Student: How can a nanobody grip a surface made largely of lysine and glutamine, flexible side chains that are already comfortable in water? That is the problem at this site on CutA1, a divalent ion tolerance protein from candidate-phyla bacteria.
The target: MLIALTTFPNDGRKLKQLIQGLIKSGIAACIQRINYVKSYYMREGKLKTEEEKIVLIKFPKENKDQLTAFLKKNHPYQIPELVFLAPEDVDKVYLERVQSQAKKPAKK
The starting nanobody: QVQLVESGGGVVQAGGSLRLSCAASGSISGFPVMAWYRQAPGNVRRLVAAILSINGAANYEDSVRGRFTISRDNAENTVSLQMNSLKPEDTAIYYCNVFDFSSSSGDSYESWGQGTQVTVSS

Predicted starting complex, target first:
Amino acid sequence: MLIALTTFPNDGRKLKQLIQGLIKSGIAACIQRINYVKSYYMREGKLKTEEEKIVLIKFPKENKDQLTAFLKKNHPYQIPELVFLAPEDVDKVYLERVQSQAKKPAKK
Amino acid sequence: QVQLVESGGGVVQAGGSLRLSCAASGSISGFPVMAWYRQAPGNVRRLVAAILSINGAANYEDSVRGRFTISRDNAENTVSLQMNSLKPEDTAIYYCNVFDFSSSSGDSYESWGQGTQVTVSS
């Protein structure tokens, strides 16, 4: 499995729709949303502070290309933060749940 | 509101094939997921296959990968499930599903068919 980390603006309705689409399509097994995140970064020599949401998407690695295409099509940011995390270890029972809850593309 | 009409169910011997069809009528205003679910006796309804209408990306449960193919017809708003190499454990009521998650109104919308029986005899 992989975990996708991405950030969204505080527009809750569009994010809810995207989360539902990822689950209903079988691309993702489980998604957590963390609200009220403050982001700090430098842009054009100025310190910026933004309020955002962090979204953690747990999915079978076979679905990485589909997930990437889905997020690029539907993400509100022009250049979204998208980081893929490979777990070093996953509890066996939890891994089996992720693999059974998500669906996978056709065999080649 | 979308109405779904399923067809193609029936009785078939193990190793045989069936093709399920689902015609969607009415307005789909978003970015739908079209899907087939099934419910075997004594079990919950489970996702068998899903297809994203916008790009045709398709996903399958492990027990049907390589045997079943979900497809859509853009012109007729129809989703189909080609079922090959059928096994007795594929016996279930099969349901068509449409989920419109990206409508311009911001609301999600889901519709179900009435189901069609598939029976695979040994």

Tutor: A binder has to replace that water with suitable polar partners and cover whatever nonpolar surface is available. Every structure here is a model, and every binding outcome is a prediction from it, not a measurement. Numbering runs sequentially along each chain, with no antibody scheme. Each round mutates the incumbent, the best nanobody so far, and is compared with it.

Student: What does Ala57Ile/Phe99Ile do?

Tutor: Predicted binding is much weaker. In the incumbent, Ala57 in CDR2 rests against the target's Gln66, and Phe99 in CDR3 lies on its Gln20 and Lys24. The variant has no reliable placement, so its contacts are unknown. Crowding at 57 or losing the ring at 99 could be responsible.

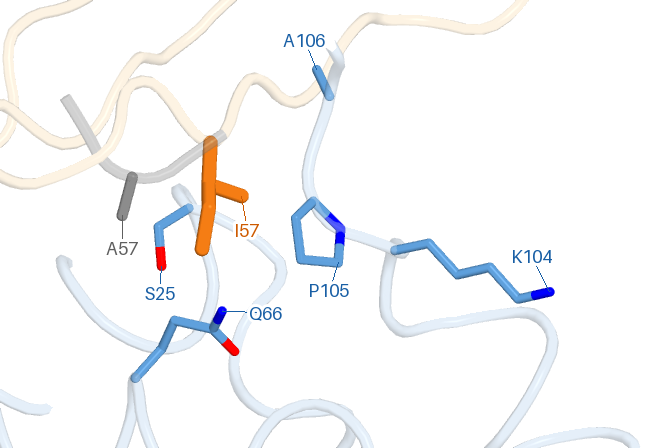
Ala57Ile near the target's Gln66 and Lys104, with the old side chain gray, the new one orange and target residues blue. These views use one predicted model apiece and draw its polar contacts as dashes; some don't hold up in repeat predictions, and the text doesn't count them.

Student: And Ser103Pro, in CDR3?

Tutor: It is predicted to diminish binding sharply, leaving no dependable binding geometry. Ser103 only grazes the target's Gln17, so lost contact explains little. Proline may restrict a backbone shape the loop needs.

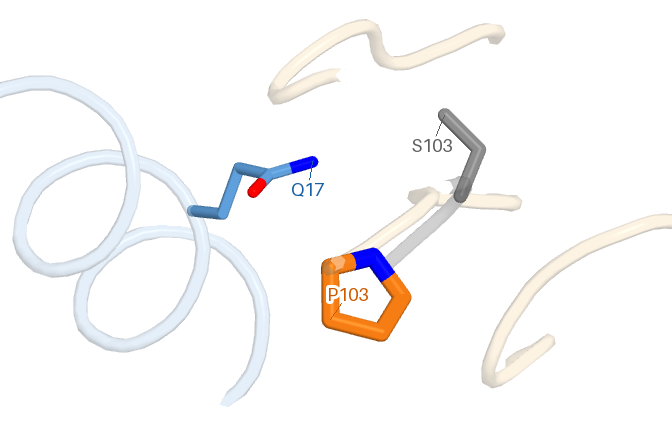
Ser103Pro, overlaid on the incumbent's pose, near the target's Gln17.

Student: What about Ser102Phe/Ser108Ile in the same loop?

Tutor: Predicted affinity is far lower, and the placement is uncertain. Ser102 hardly reaches the target's Gln17, but Ser108 hydrogen-bonds to its Gln20, which an isoleucine side chain cannot do. That loss or the added bulk might matter.

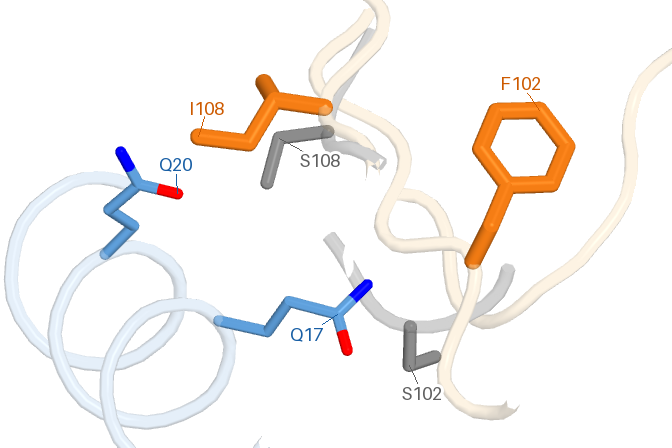
Ser102Phe/Ser108Ile, overlaid on the incumbent's pose, near the target's Gln17 and Gln20.

Student: How does Ala58Tyr/Phe99Asn fare?

Tutor: The pair is predicted to be strongly deleterious, with no settled complex. Ala58 in CDR2 skims the target's Gln66 and its tail at Lys104 to Ala106, where tyrosine may not fit. Asparagine at 99 also offers far less surface to the target's Gln20 and Lys24.

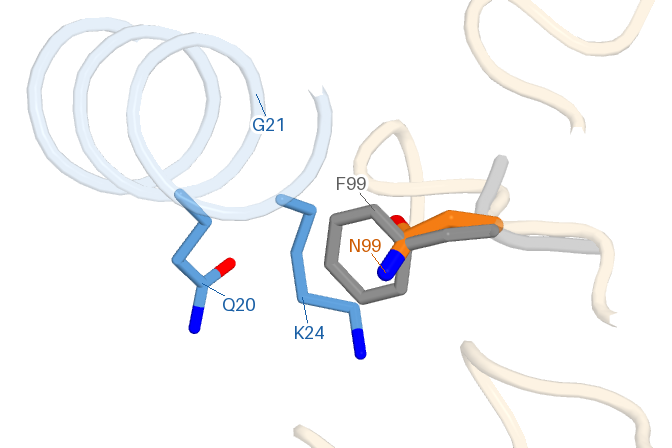
Phe99Asn, overlaid on the incumbent's pose, near the target's Gln20, Gly21 and Lys24.

Student: And Phe31Met/Phe99Thr?

Tutor: This is expected to reduce affinity greatly, and the model cannot dock it convincingly. Phe31 in CDR1 has no consistent target contact, so suspicion falls on replacing the ring at 99 with a small side chain. Still, Phe31 could help shape its own loop.

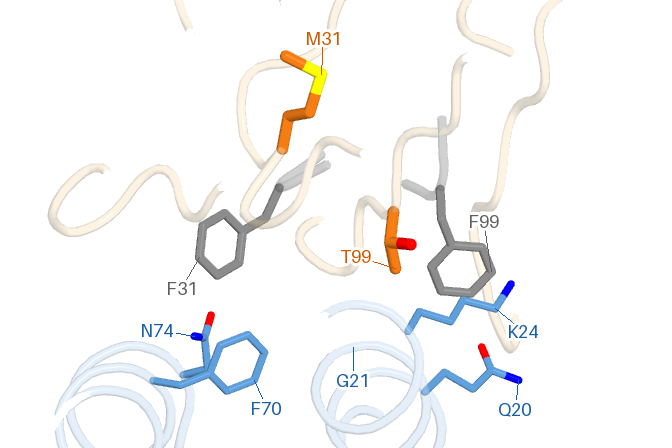
Phe31Met/Phe99Thr with the target's Gln20, Lys24 and Phe70.

Student: What happens with Phe99Met/Ser105Thr?

Tutor: Predicted binding is far weaker, without a trustworthy orientation. Ser105 in CDR3 just brushes the target's Arg13. Methionine keeps position 99 hydrophobic but lacks a flat, rigid face for the target's Gln20 and Lys24. Shape may matter there, though the second mutation clouds that inference.

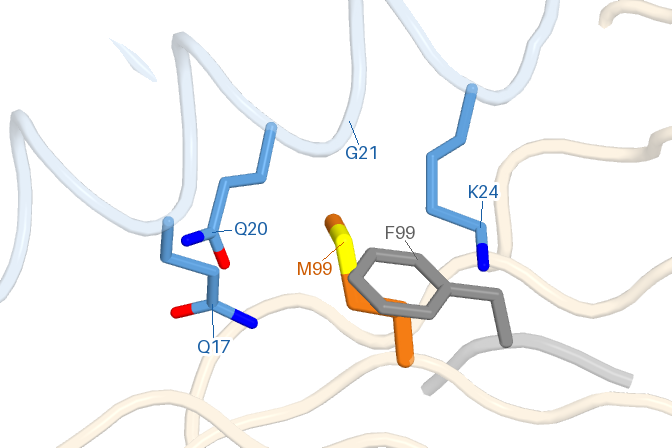
Phe99Met near the target's Gln20, Gly21 and Lys24.

Student: What of Leu52Trp/Asn59Phe, both in CDR2?

Tutor: Predicted affinity drops steeply, and no clear complex emerges. Leu52 sits against the target's Ser25. Asn59 hydrogen-bonds to that serine's backbone and to the target's Gln66, while lying against its Lys103 and Lys104. Phenylalanine cannot supply those bonds, and either large ring could crowd the site.

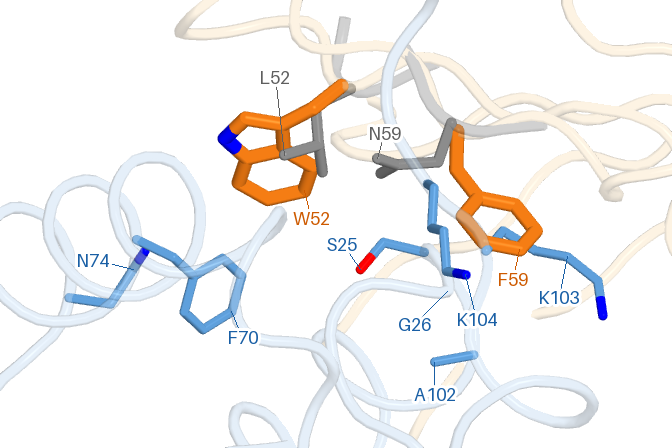
Leu52Trp/Asn59Phe, overlaid on the incumbent's pose, near the target's Ser25, Phe70 and Lys103.

Student: And Val33Met/Ser108Lys?

Tutor: Together they are predicted to diminish binding severely, with the docking unresolved. Val33 in CDR1 touches the target's Ser25, and methionine may be too long there. Lysine replaces the serine bonded to the target's Gln20 and brings positive charge toward an already positive surface.

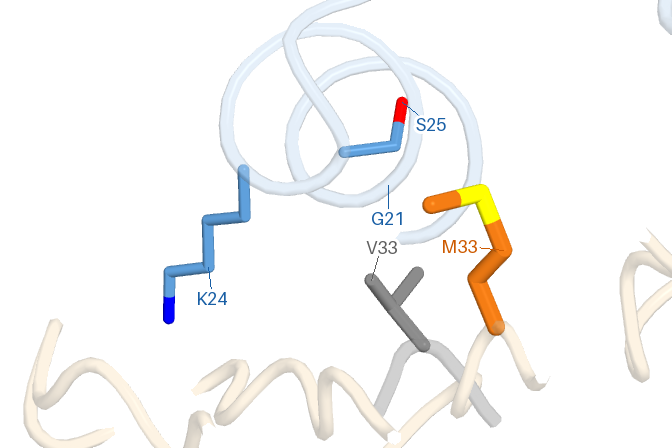
Val33Met near the target's Gly21, Lys24 and Ser25.

Student: How about Asn59Lys/Glu110Gln?

Tutor: Predicted binding is much weaker, and the new contacts cannot be trusted. Glu110 in CDR3 forms a salt bridge with the target's Lys24, which neutral glutamine cannot keep. Lysine at 59 trades the hydrogen-bonding amide for a likely repulsion from the target's Lys103 and Lys104.

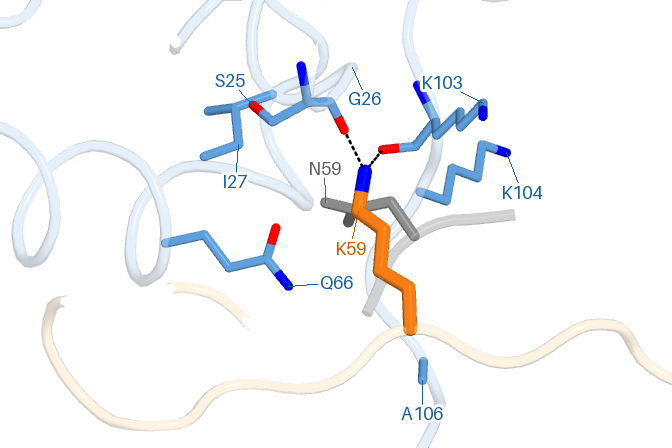
Asn59Lys near the target's Ser25, Gln66, Lys103 and Lys104.

Student: What does Asn59Tyr/Phe101Met give?

Tutor: A large fall in predicted affinity, with no stable placement. Phe101 in CDR3 covers the target's Gln17, Gly21 and Phe70, and its backbone hydrogen-bonds to Gln17. Methionine may fill that patch less well, while tyrosine's hydroxyl probably reaches too far to mimic the amide at 59.

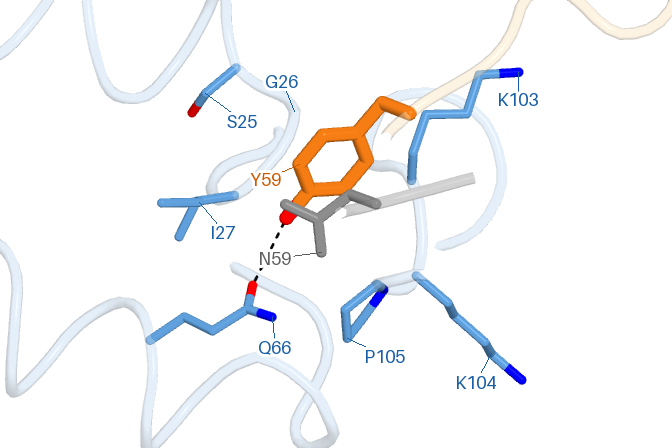
Asn59Tyr near the target's Ser25, Gln66 and Lys103.

Student: And Phe101Arg alone?

Tutor: It is predicted to be highly deleterious, and the binding mode becomes uncertain. Here the effect belongs to one position. The ring's patch around the target's Gly21 and Phe70 is largely nonpolar, so a flexible, charged side chain is presumably a poor substitute.

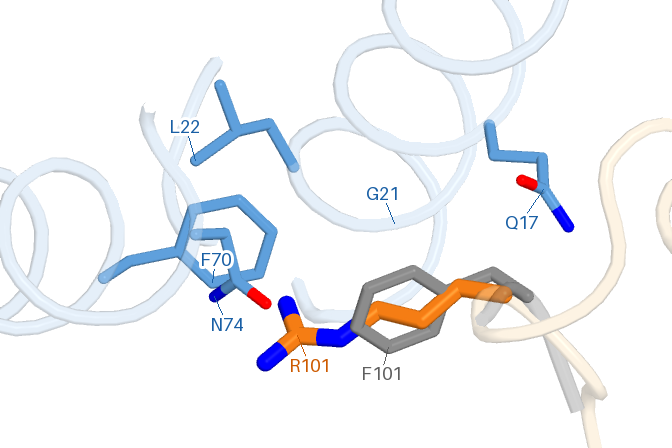
Phe101Arg, overlaid on the incumbent's pose, near the target's Gln17, Gly21 and Phe70.

Student: What about Ser105Ala/Gly106Asp, in CDR3?

Tutor: Predicted binding is stronger, and this becomes the incumbent. Position 105 shifts its light touch from the target's Arg13 to Gln17. Asp106 keeps glycine's backbone hydrogen bond to Gln17, while the binder's Phe101 loses its own. These contacts don't explain the gain. Negative charge near a positive surface may help, but no new salt bridge appears, and neither mutation is isolated.

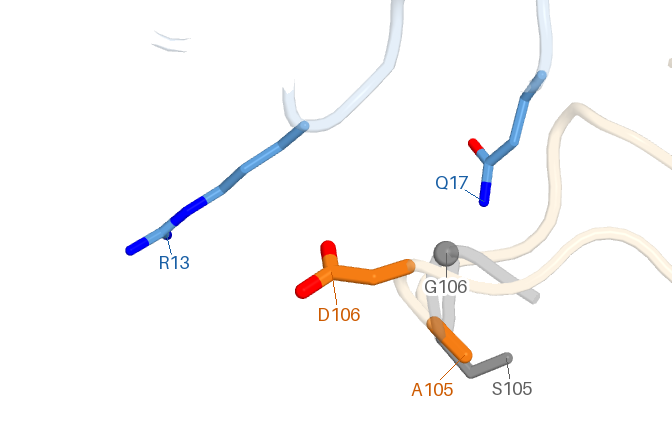
Ser105Ala/Gly106Asp near the target's Arg13 and Gln17.

Student: How does Phe99Tyr do on that background?

Tutor: It is expected to reduce affinity drastically, leaving no credible docking. The incumbent's Phe99 lies over the target's Gln20, Gly21 and Lys24, and tyrosine adds only a hydroxyl. With smaller and nonaromatic replacements also faring poorly, albeit in pairs, this suggests a close fit to phenylalanine itself.

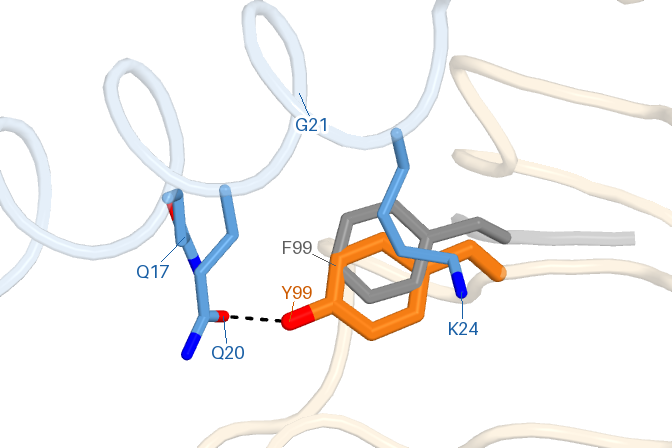
Phe99Tyr near the target's Gln20, Gly21 and Lys24.

Student: And Asn59Val/Phe101Tyr?

Tutor: Predicted affinity is much lower, with the orientation in doubt. Valine cannot make the side-chain hydrogen bonds to the target's Ser25 and Gln66, and tyrosine brings a hydroxyl to the patch by its Phe70. Either could suffice.

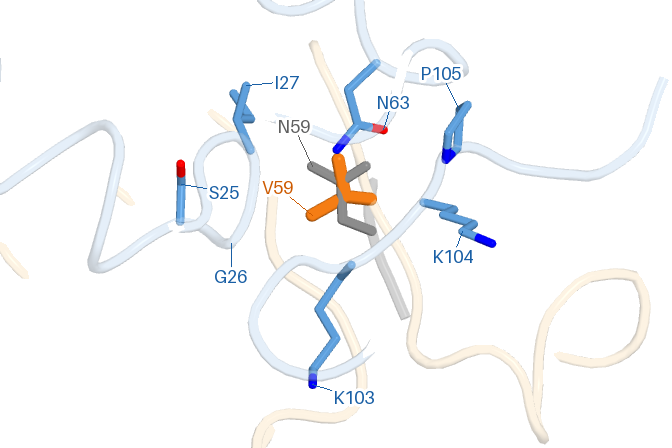
Asn59Val near the target's Ser25, Lys103 and Lys104.

Student: What does Asn59His do by itself?

Tutor: It is predicted to diminish binding markedly, again without a dependable complex. Histidine can hydrogen-bond, yet it fares poorly, like the aromatic, charged and aliphatic replacements. Bridging the target's Ser25 backbone and Gln66 probably requires asparagine's particular size and geometry.

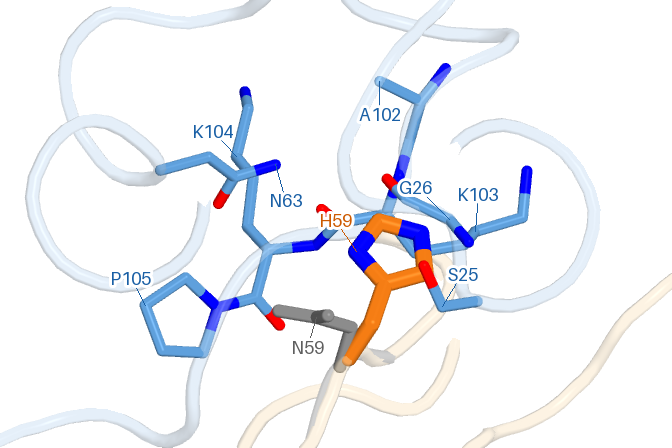
Asn59His, overlaid on the incumbent's pose, near the target's Ser25, Lys103 and Lys104.

Student: And Val33Ile?

Tutor: This mutation is predicted to be beneficial and is carried forward. Valine touches the target's Ser25, whereas isoleucine also reaches its Gly21 and Lys24. The binder's Phe99 loses contact with Gly21, and Asp106 loses its backbone bond to the target's Gln17. One extra carbon seems to fill space against the helix while preserving valine's branched shape, which the methionine tried with Ser108Lys lacks.

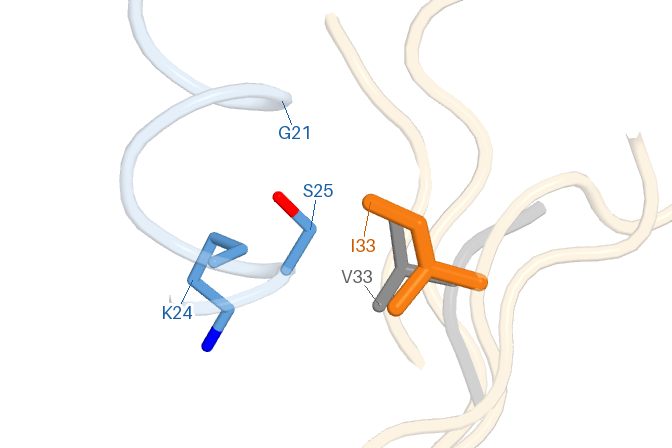
Val33Ile near the target's Gly21, Lys24 and Ser25.

Student: What happens with Ile54Asp/Glu110Asp?

Tutor: The pair is expected to enhance affinity and joins the incumbent. Ile54 in CDR2 merely leans on the target's Lys73, while aspartate keeps that contact and adds a salt bridge. The shorter Asp110 retains the bridge to the target's Lys24. The binder's Leu52 also gains contact with Phe70, its Asn97 hydrogen-bonds to Lys24, and its Phe99 regains Gly21. The new charge pair is a plausible cause, but the two mutations share the credit.

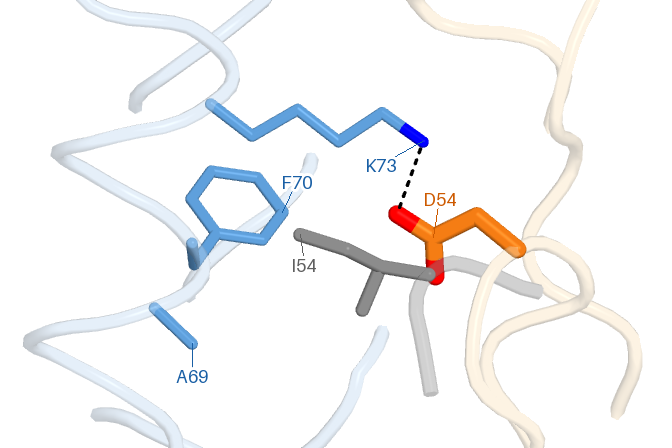
Ile54Asp near the target's Ala69, Phe70 and Lys73.

Student: And Ser103Ala/Ser104Thr?

Tutor: It is predicted to be neutral, so the incumbent stays. Position 103 loses its faint touch on the target's Gln17, and 104 has no lasting contact before or after. Tolerance of alanine supports the idea that proline's problem at 103 is backbone shape.

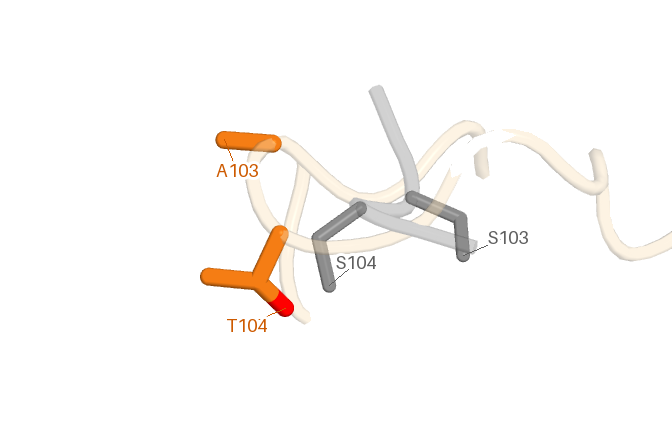
Ser103Ala/Ser104Thr, with the incumbent overlaid on the new pose and no target residue near enough to draw.

Student: Which design is best overall?

Tutor: The one carrying Val33Ile/Ile54Asp/Ser105Ala/Gly106Asp/Glu110Asp. Its predicted binding is far stronger than the starting nanobody's, though the modeled interface is only moderately confident.
Its sequence: QVQLVESGGGVVQAGGSLRLSCAASGSISGFPIMAWYRQAPGNVRRLVAAILSDNGAANYEDSVRGRFTISRDNAENTVSLQMNSLKPEDTAIYYCNVFDFSSSADDSYDSWGQGTQVTVSS

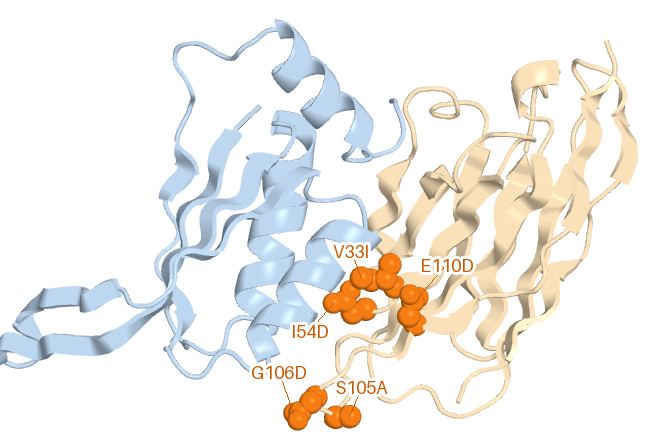
The final complex, with the target pale blue, the binder pale orange and side chains that differ from the start as orange spheres.

Student: So what does this target want from a binder?

Tutor: The predictions favor close nonpolar packing on the target's helices around Gly21, Ser25 and Phe70, supplied by the binder's Phe99, Phe101, Ile33 and Leu52. They favor asparagine at 59, linking the target's Ser25 backbone and Gln66, and acids at 54 and 110, facing its Lys73 and Lys24.

Around that core, the binder's Ser108 hydrogen-bonds to the target's Gln20, the CDR3 backbone holds its Gln17, and framework residues Tyr60 and Arg65 hydrogen-bond to the backbone of its tail. Binder positions 103 and 104 appear to tolerate small substitutions.

The predictions argue against replacing Phe99, Phe101 or Asn59, even with close relatives, and against proline at 103. Added positive charge and extra bulk in CDR2 also look unfavorable, though that evidence comes mostly from paired mutations.